Interviewer: The target is orotate phosphoribosyltransferase: MRDRLIRLIYERAFKYSEEPIFRLVSGGLSQYYFNCKTVTLSPEGMYLIGNIIFDMIANLDVKGIGGLTLGADPISNAVAYTSYLKGKPIESFVVRKKAKEHGTMQWIEGNIKQGDSVVVVDDVITTGSSTIKAITRLKEAGIFVKKVIVLVDRQEGGRENILKFLAECGFPAELEAVVLRDDVMQLKR

The starting binder is: HNGGKVTPEEHAEYIRQIREKLEELKRLLAQLKAATDPAEVERLIQQIKQVIDQIMDTVDKFGDNLDQEVFELMYELARLQKVFYNLRVAHAQ

Designer: All the structures and binding effects discussed here are computed predictions, not measurements.

Interviewer: Binder residue L66 sits in a loop, against the target's S129. By your best estimate, does L66W strengthen, weaken or preserve binding?

Designer: Strengthens it, by this estimate. Tryptophan still touches S129 and also reaches the target's I132 and K133. Nearby, the binder's D64 trades its backbone hydrogen bond to target S129 for side-chain bonds to S129 and S130, and gains a salt bridge with K133, while binder N65 leaves target T127. The broad ring probably helps by covering more of the target helix, though the rearranged loop may contribute. L66W carries forward.

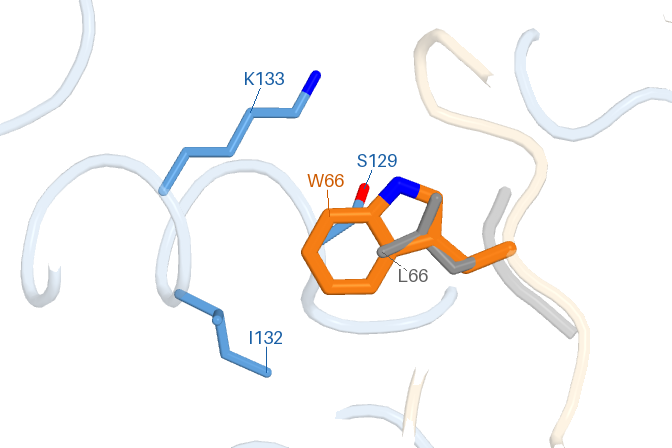
L66W beside target S129, I132 and K133, with the old side chain gray, the new one orange and target residues blue. Only one of the repeated predictions is pictured each time, with dashes for its possible hydrogen bonds; a bond that most other predictions lack is treated as absent in the text.

Interviewer: Y85, on the binder's third helix, rests against target F144. Does Y85A strengthen or weaken the complex, compared with the best design so far?

Designer: Neither, in the prediction. Alanine makes no lasting contact, which suggests that the meeting of the aromatic rings adds little here. Y85 stays.

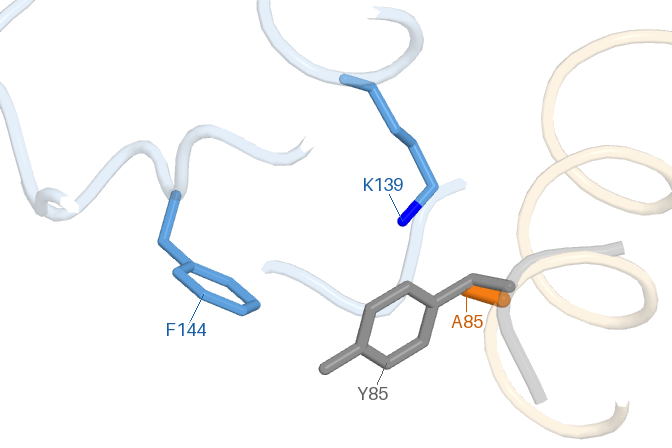
Y85A with target K139 and F144.

Interviewer: K49, on the second helix, has no steady partner. Does K49H strengthen how the binder holds onto the target?

Designer: Yes, it strengthens predicted binding. Histidine lies against target E140 and hydrogen-bonds to it. The binder's Q81 also gains a hydrogen bond to E140, and its D53 is no longer close to that like charge. The shorter, stiffer histidine may place a donor more reliably than a flexible lysine can. K49H is kept.

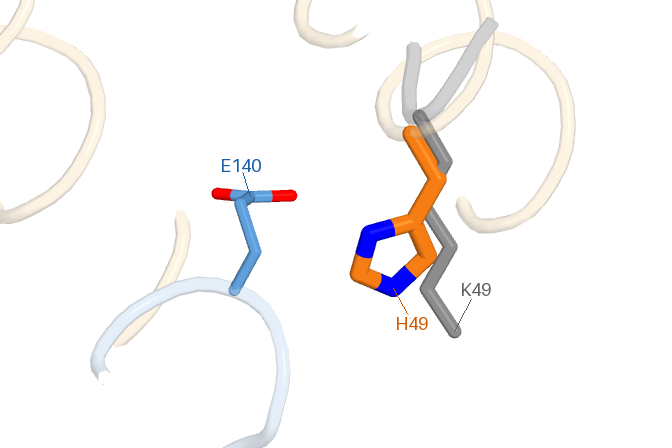
K49H with target E140.

Interviewer: Y75, on the third helix, touches target K164, F165 and E168 and hydrogen-bonds to the backbone of N161. Does Y75F tend to improve or spoil binding?

Designer: It seems to do neither in the model. Phenylalanine keeps the packing but lacks the hydroxyl for the N161 bond, and binder Q81 loses its bond to the backbone of target T136. The ring appears to matter more than the hydroxyl. Y75 remains.

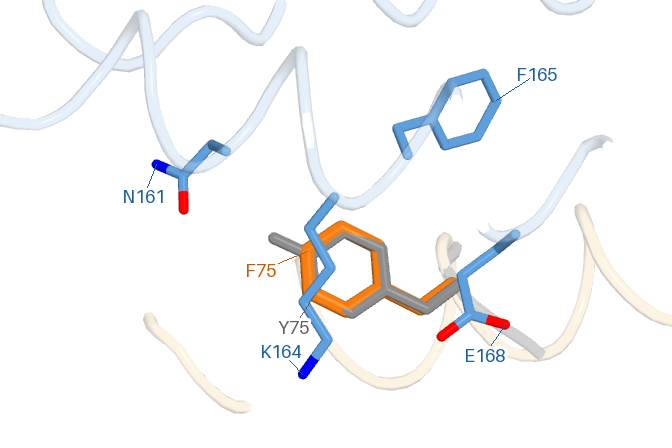
Y75F with target N161, K164, F165 and E168.

Interviewer: What is your estimate for Y75D, which puts an acid in place of that same ring against target K164, F165 and E168?

Designer: Binding weakens, by this estimate. Aspartate touches K164 and E168 and forms a salt bridge with K164, but loses the target's F165 and N161. The binder also gives up E72's bridge to target K164 and Q81's bond to target E140. A small charged group probably cannot replace aromatic packing, especially when its salt bridge comes at the cost of another. The change is dropped.

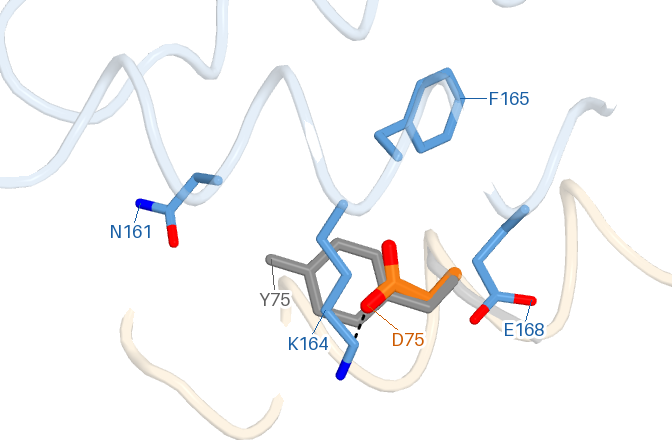
Y75D with target N161, K164, F165 and E168.

Interviewer: A turn further along that helix, A78 nestles against target F165, E168 and C169. Does A78G strengthen or weaken the complex?

Designer: It is predicted to strengthen it. Glycine only grazes those residues, while binder Y75 gains a hydrogen bond to target N161. Glycine usually destabilizes a helix, and the contacts do not fully explain the gain. Perhaps removing the methyl group lets the helices settle together more comfortably. A78G carries forward.

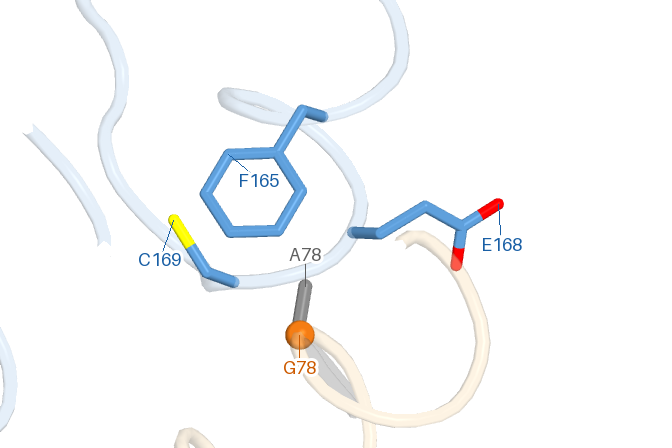
A78G with target F165, E168 and C169.

Interviewer: Q81, also on the third helix, touches target K139 and hydrogen-bonds to E140 and the backbone of T136. Does Q81L strengthen the binder's hold?

Designer: Yes, computed binding is stronger. Leucine cannot make those hydrogen bonds, but it fits against T136, K139 and E140. Binder Y85 now reaches target G142, and binder R88 bonds to the backbone of target E140. Even polar side chains have nonpolar stretches of carbon, and leucine probably covers these without the cost of stripping water from an amide. Q81L joins the best design so far.

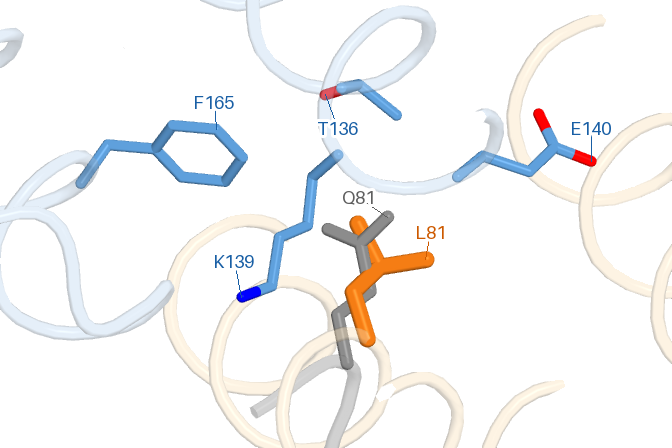
Q81L with target T136, K139, E140 and F165.

Interviewer: K5 lies in a loop near the binder's N terminus, with no lasting target contact. Does K5I tend to improve or spoil binding?

Designer: Neither, as modelled. Isoleucine finds no steady partner either, so this position seems to lie outside the working interface. K5 stays.

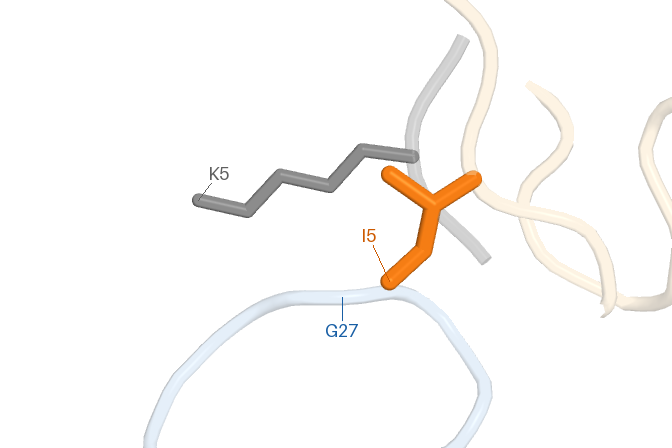
K5I with target G27.

Interviewer: The binder's loop residue D64 has a salt bridge with target K133 and a backbone hydrogen bond to S129. Would you expect D64Y to strengthen, weaken or preserve binding?

Designer: It is expected to weaken it. Tyrosine touches target V25, hydrogen-bonds to K97 and has backbone bonds to T127 and S129, but the K133 bridge disappears. That charge pair may be worth more than the added contacts, or aspartate may suit the loop's shape better. D64 is retained.

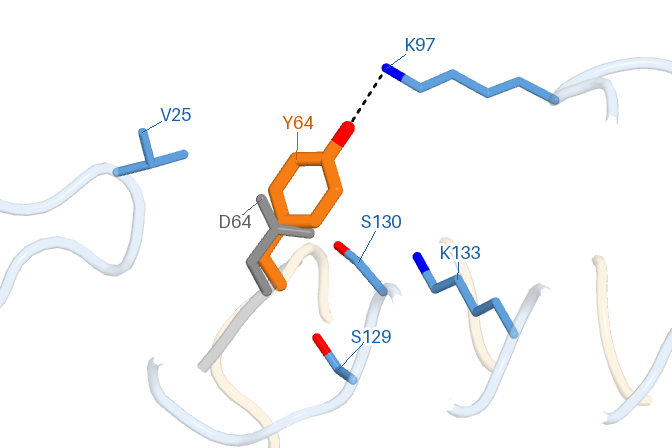
D64Y with target V25, K97, S129, S130 and K133.

Interviewer: Next in the loop, N65 leans on target S26. Does N65H strengthen or weaken the complex?

Designer: It does neither in the prediction. Histidine leans on S26 too, so the two side chains appear to do the same job. N65 stays.

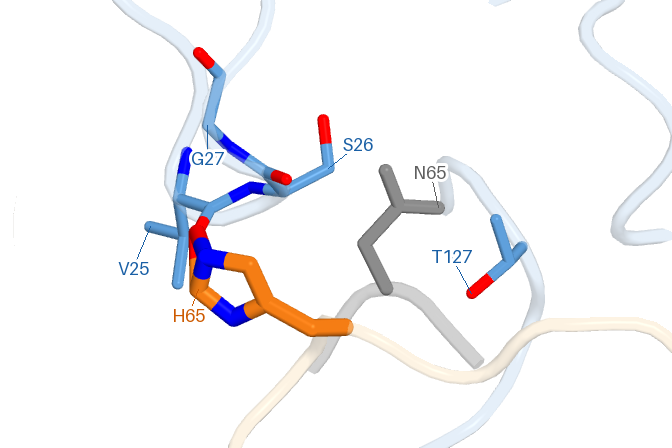
N65H with target V25, S26, G27 and T127.

Interviewer: F71, early in the third helix, lies against target T127, I132 and N161. Does F71Q strengthen the binder's hold?

Designer: No, predicted binding stays roughly where it was. Glutamine keeps only the N161 contact, while binder Y85 picks up target K139. Losing a ring beside the target's nonpolar I132 might seem costly, and the contacts do not clearly explain why it is tolerated. F71 remains.

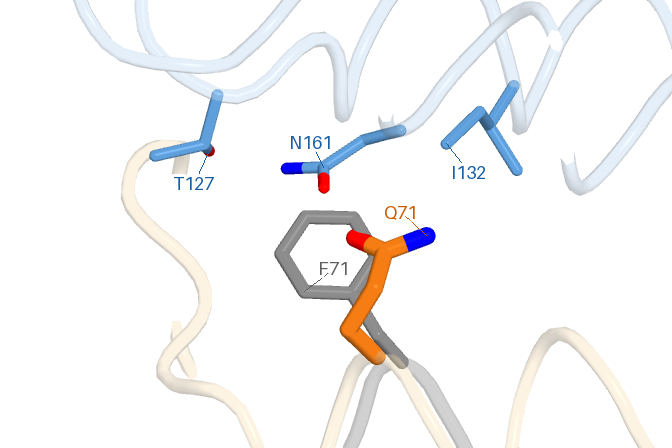
F71Q with target T127, I132 and N161.

Interviewer: L77, on the same helix, just brushes target T136. Could you tell me whether L77V tends to improve or spoil binding?

Designer: It seems to do neither, by this calculation. The shorter valine has no steady contact, but there was probably little to lose. The change is not kept.

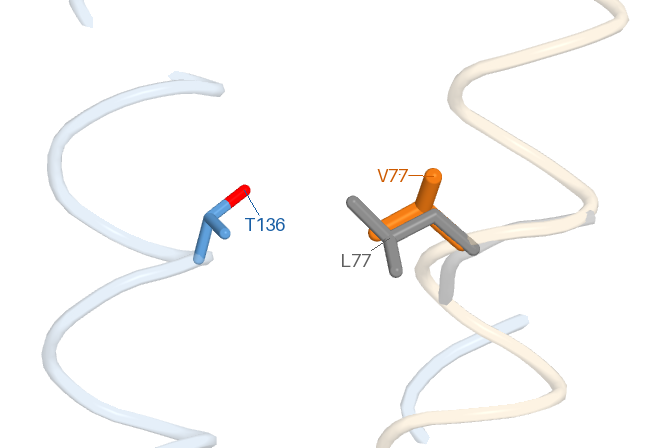
L77V with target T136.

Interviewer: R79, on the third helix, lies along target E168 and forms a salt bridge with it. What is your best estimate for R79E?

Designer: It preserves binding, by this estimate. Glutamate puts a negative charge near E168, and binder K82 loses touch with target G170, while binder D64 gains a hydrogen bond to target S129. Water may screen the charges here, making both attraction and repulsion weak. R79 stays.

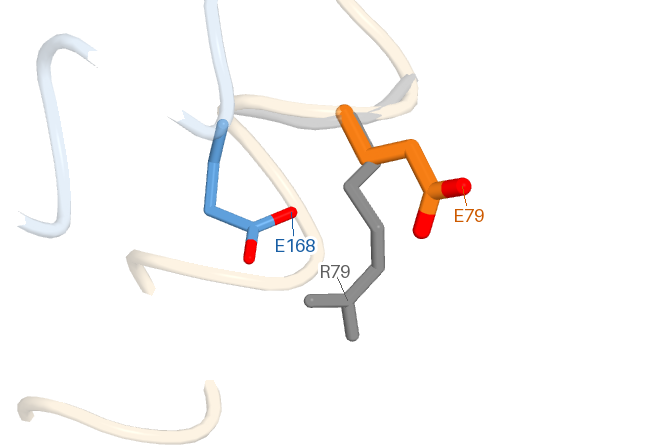
R79E with target E168.

Interviewer: Its helix neighbour G78 makes only glancing contact with target F165, E168 and C169. Does G78I strengthen or weaken the complex?

Designer: It weakens the modelled complex. Isoleucine presses against those residues and target K139, and the binder's M74 and K82 gain contacts. However, binder L81 comes away from target T136 and K139, and binder R79 no longer lies along E168. Since glycine outranks both alanine and isoleucine, bulk here probably disturbs how the helix seats. G78 is retained.

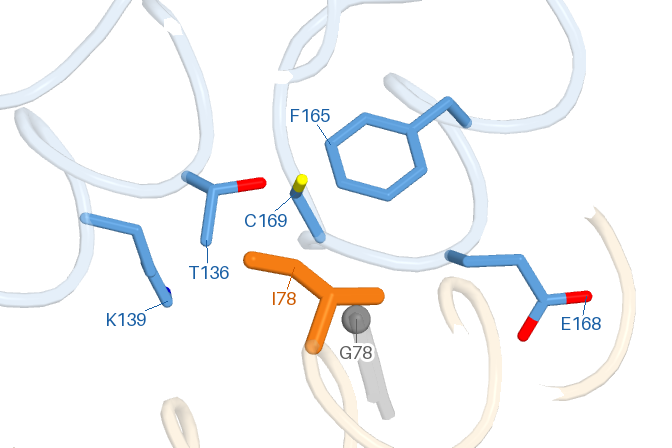
G78I with target T136, K139, F165, E168 and C169.

Interviewer: D53, on the second helix, forms a salt bridge with target R137 but sits near the like charge of E140. Does D53E strengthen the binder's hold?

Designer: No, computed binding is about the same. The longer glutamate leaves both residues and touches target W107 instead. Losing an attraction and a repulsion together may roughly cancel out. D53 stays.

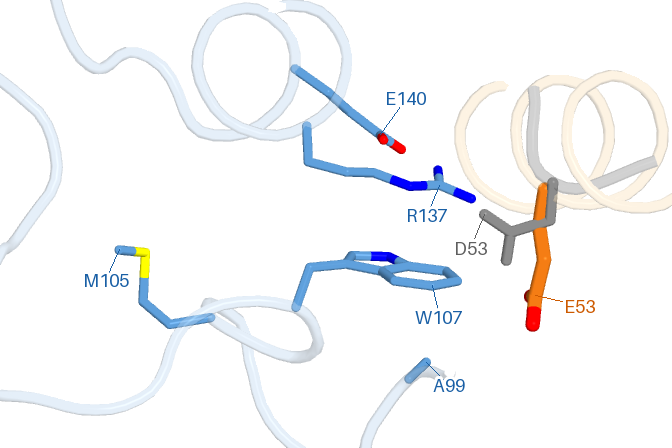
D53E with target A99, M105, W107, R137 and E140.

Interviewer: In the best design so far, which now has G78 and L81, Y75 still rests on target K164, F165 and E168. Does Y75F tend to improve or spoil binding in this setting?

Designer: Again, it is predicted to do neither. Phenylalanine keeps K164 and F165 but not E168, and binder Y85 gains contact with target K139. This mutant supports the idea that the ring against F165 is the useful part. Y75 remains.

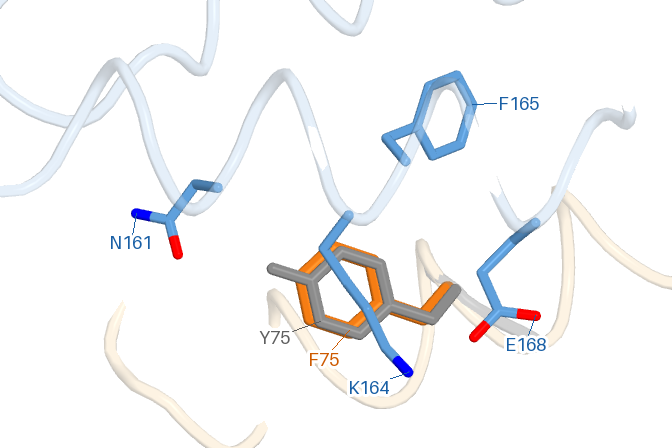
Y75F with target N161, K164, F165 and E168.

Interviewer: Back at binder R79, the salt-bridge partner of target E168, would you estimate that R79N strengthens, weakens or preserves binding?

Designer: Preserves it, by this estimate. Asparagine hardly reaches E168. With positive, negative and neutral side chains all ranking alike, that salt bridge looks dispensable. The change is not carried forward.

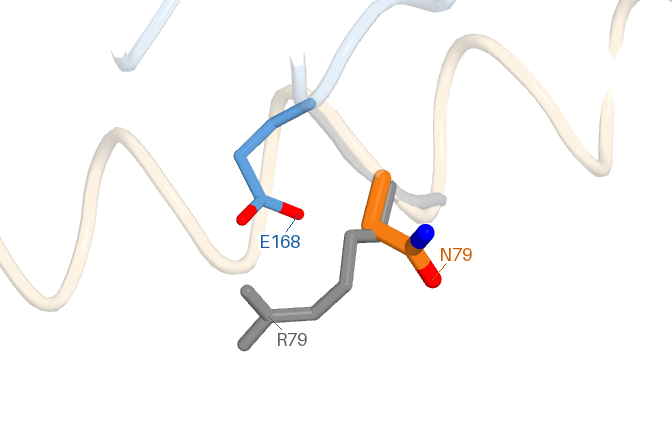
R79N with target E168.

Interviewer: Q68, near the start of the binder's third helix, has no regular target partner. Does Q68A strengthen or weaken the complex?

Designer: Neither, in the model. Alanine also stays clear of the target, and although binder D64 gains a hydrogen bond to target S129, that apparently adds little. Q68 stays.

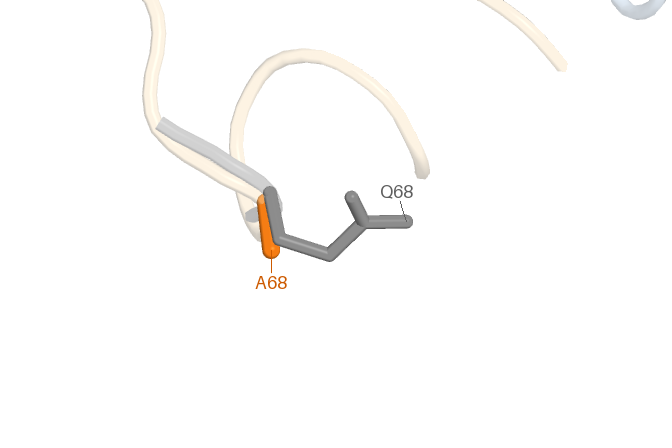
Q68A, with no target residue close enough to be drawn.

Interviewer: Which mutant ranks best overall?

Designer: The one combining L66W, K49H, A78G and Q81L. It ranks far above the starting design in predicted binding, and its interface is modelled with confidence. Its sequence is: HNGGKVTPEEHAEYIRQIREKLEELKRLLAQLKAATDPAEVERLIQQIHQVIDQIMDTVDKFGDNWDQEVFELMYELGRLLKVFYNLRVAHAQ

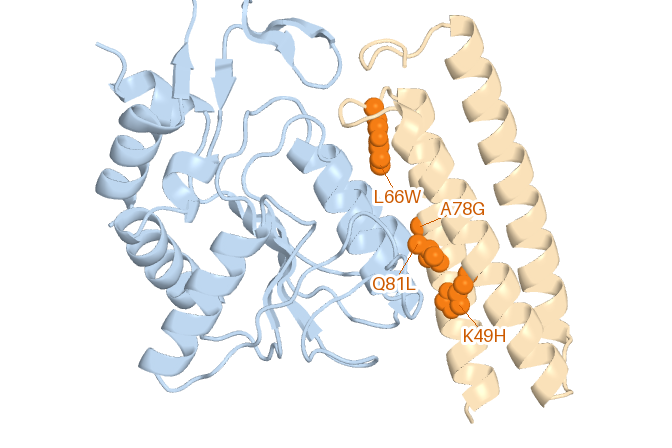
The whole final complex, with the target pale blue, the binder pale orange and the side chains that differ from the start as orange spheres.

Interviewer: So what does this target want from a binder?

Designer: The predictions favor well-fitted packing on two target helices. Along the target's stretch from S129 to E140, they favor a large aromatic at binder position 66, a nonpolar leucine at 81, and a histidine at 49 that can hydrogen-bond to E140. They also prefer aspartate to tyrosine at binder position 64, where it pairs with target K133. On the helix around target F165, they favor an aromatic ring at binder position 75, with or without a hydroxyl, and glycine at 78.

The binder's I52, M56, D60, M74, K82 and R88 also line the modelled interface, but no mutant tests them. Binder positions 53, 65, 71, 79 and 85 touch the target yet tolerate the changes tried, so a visible contact need not be an important one. What the predictions disfavor is bulk at 78, an acid in place of the ring at 75, and trading the charge at 64 for a large neutral ring.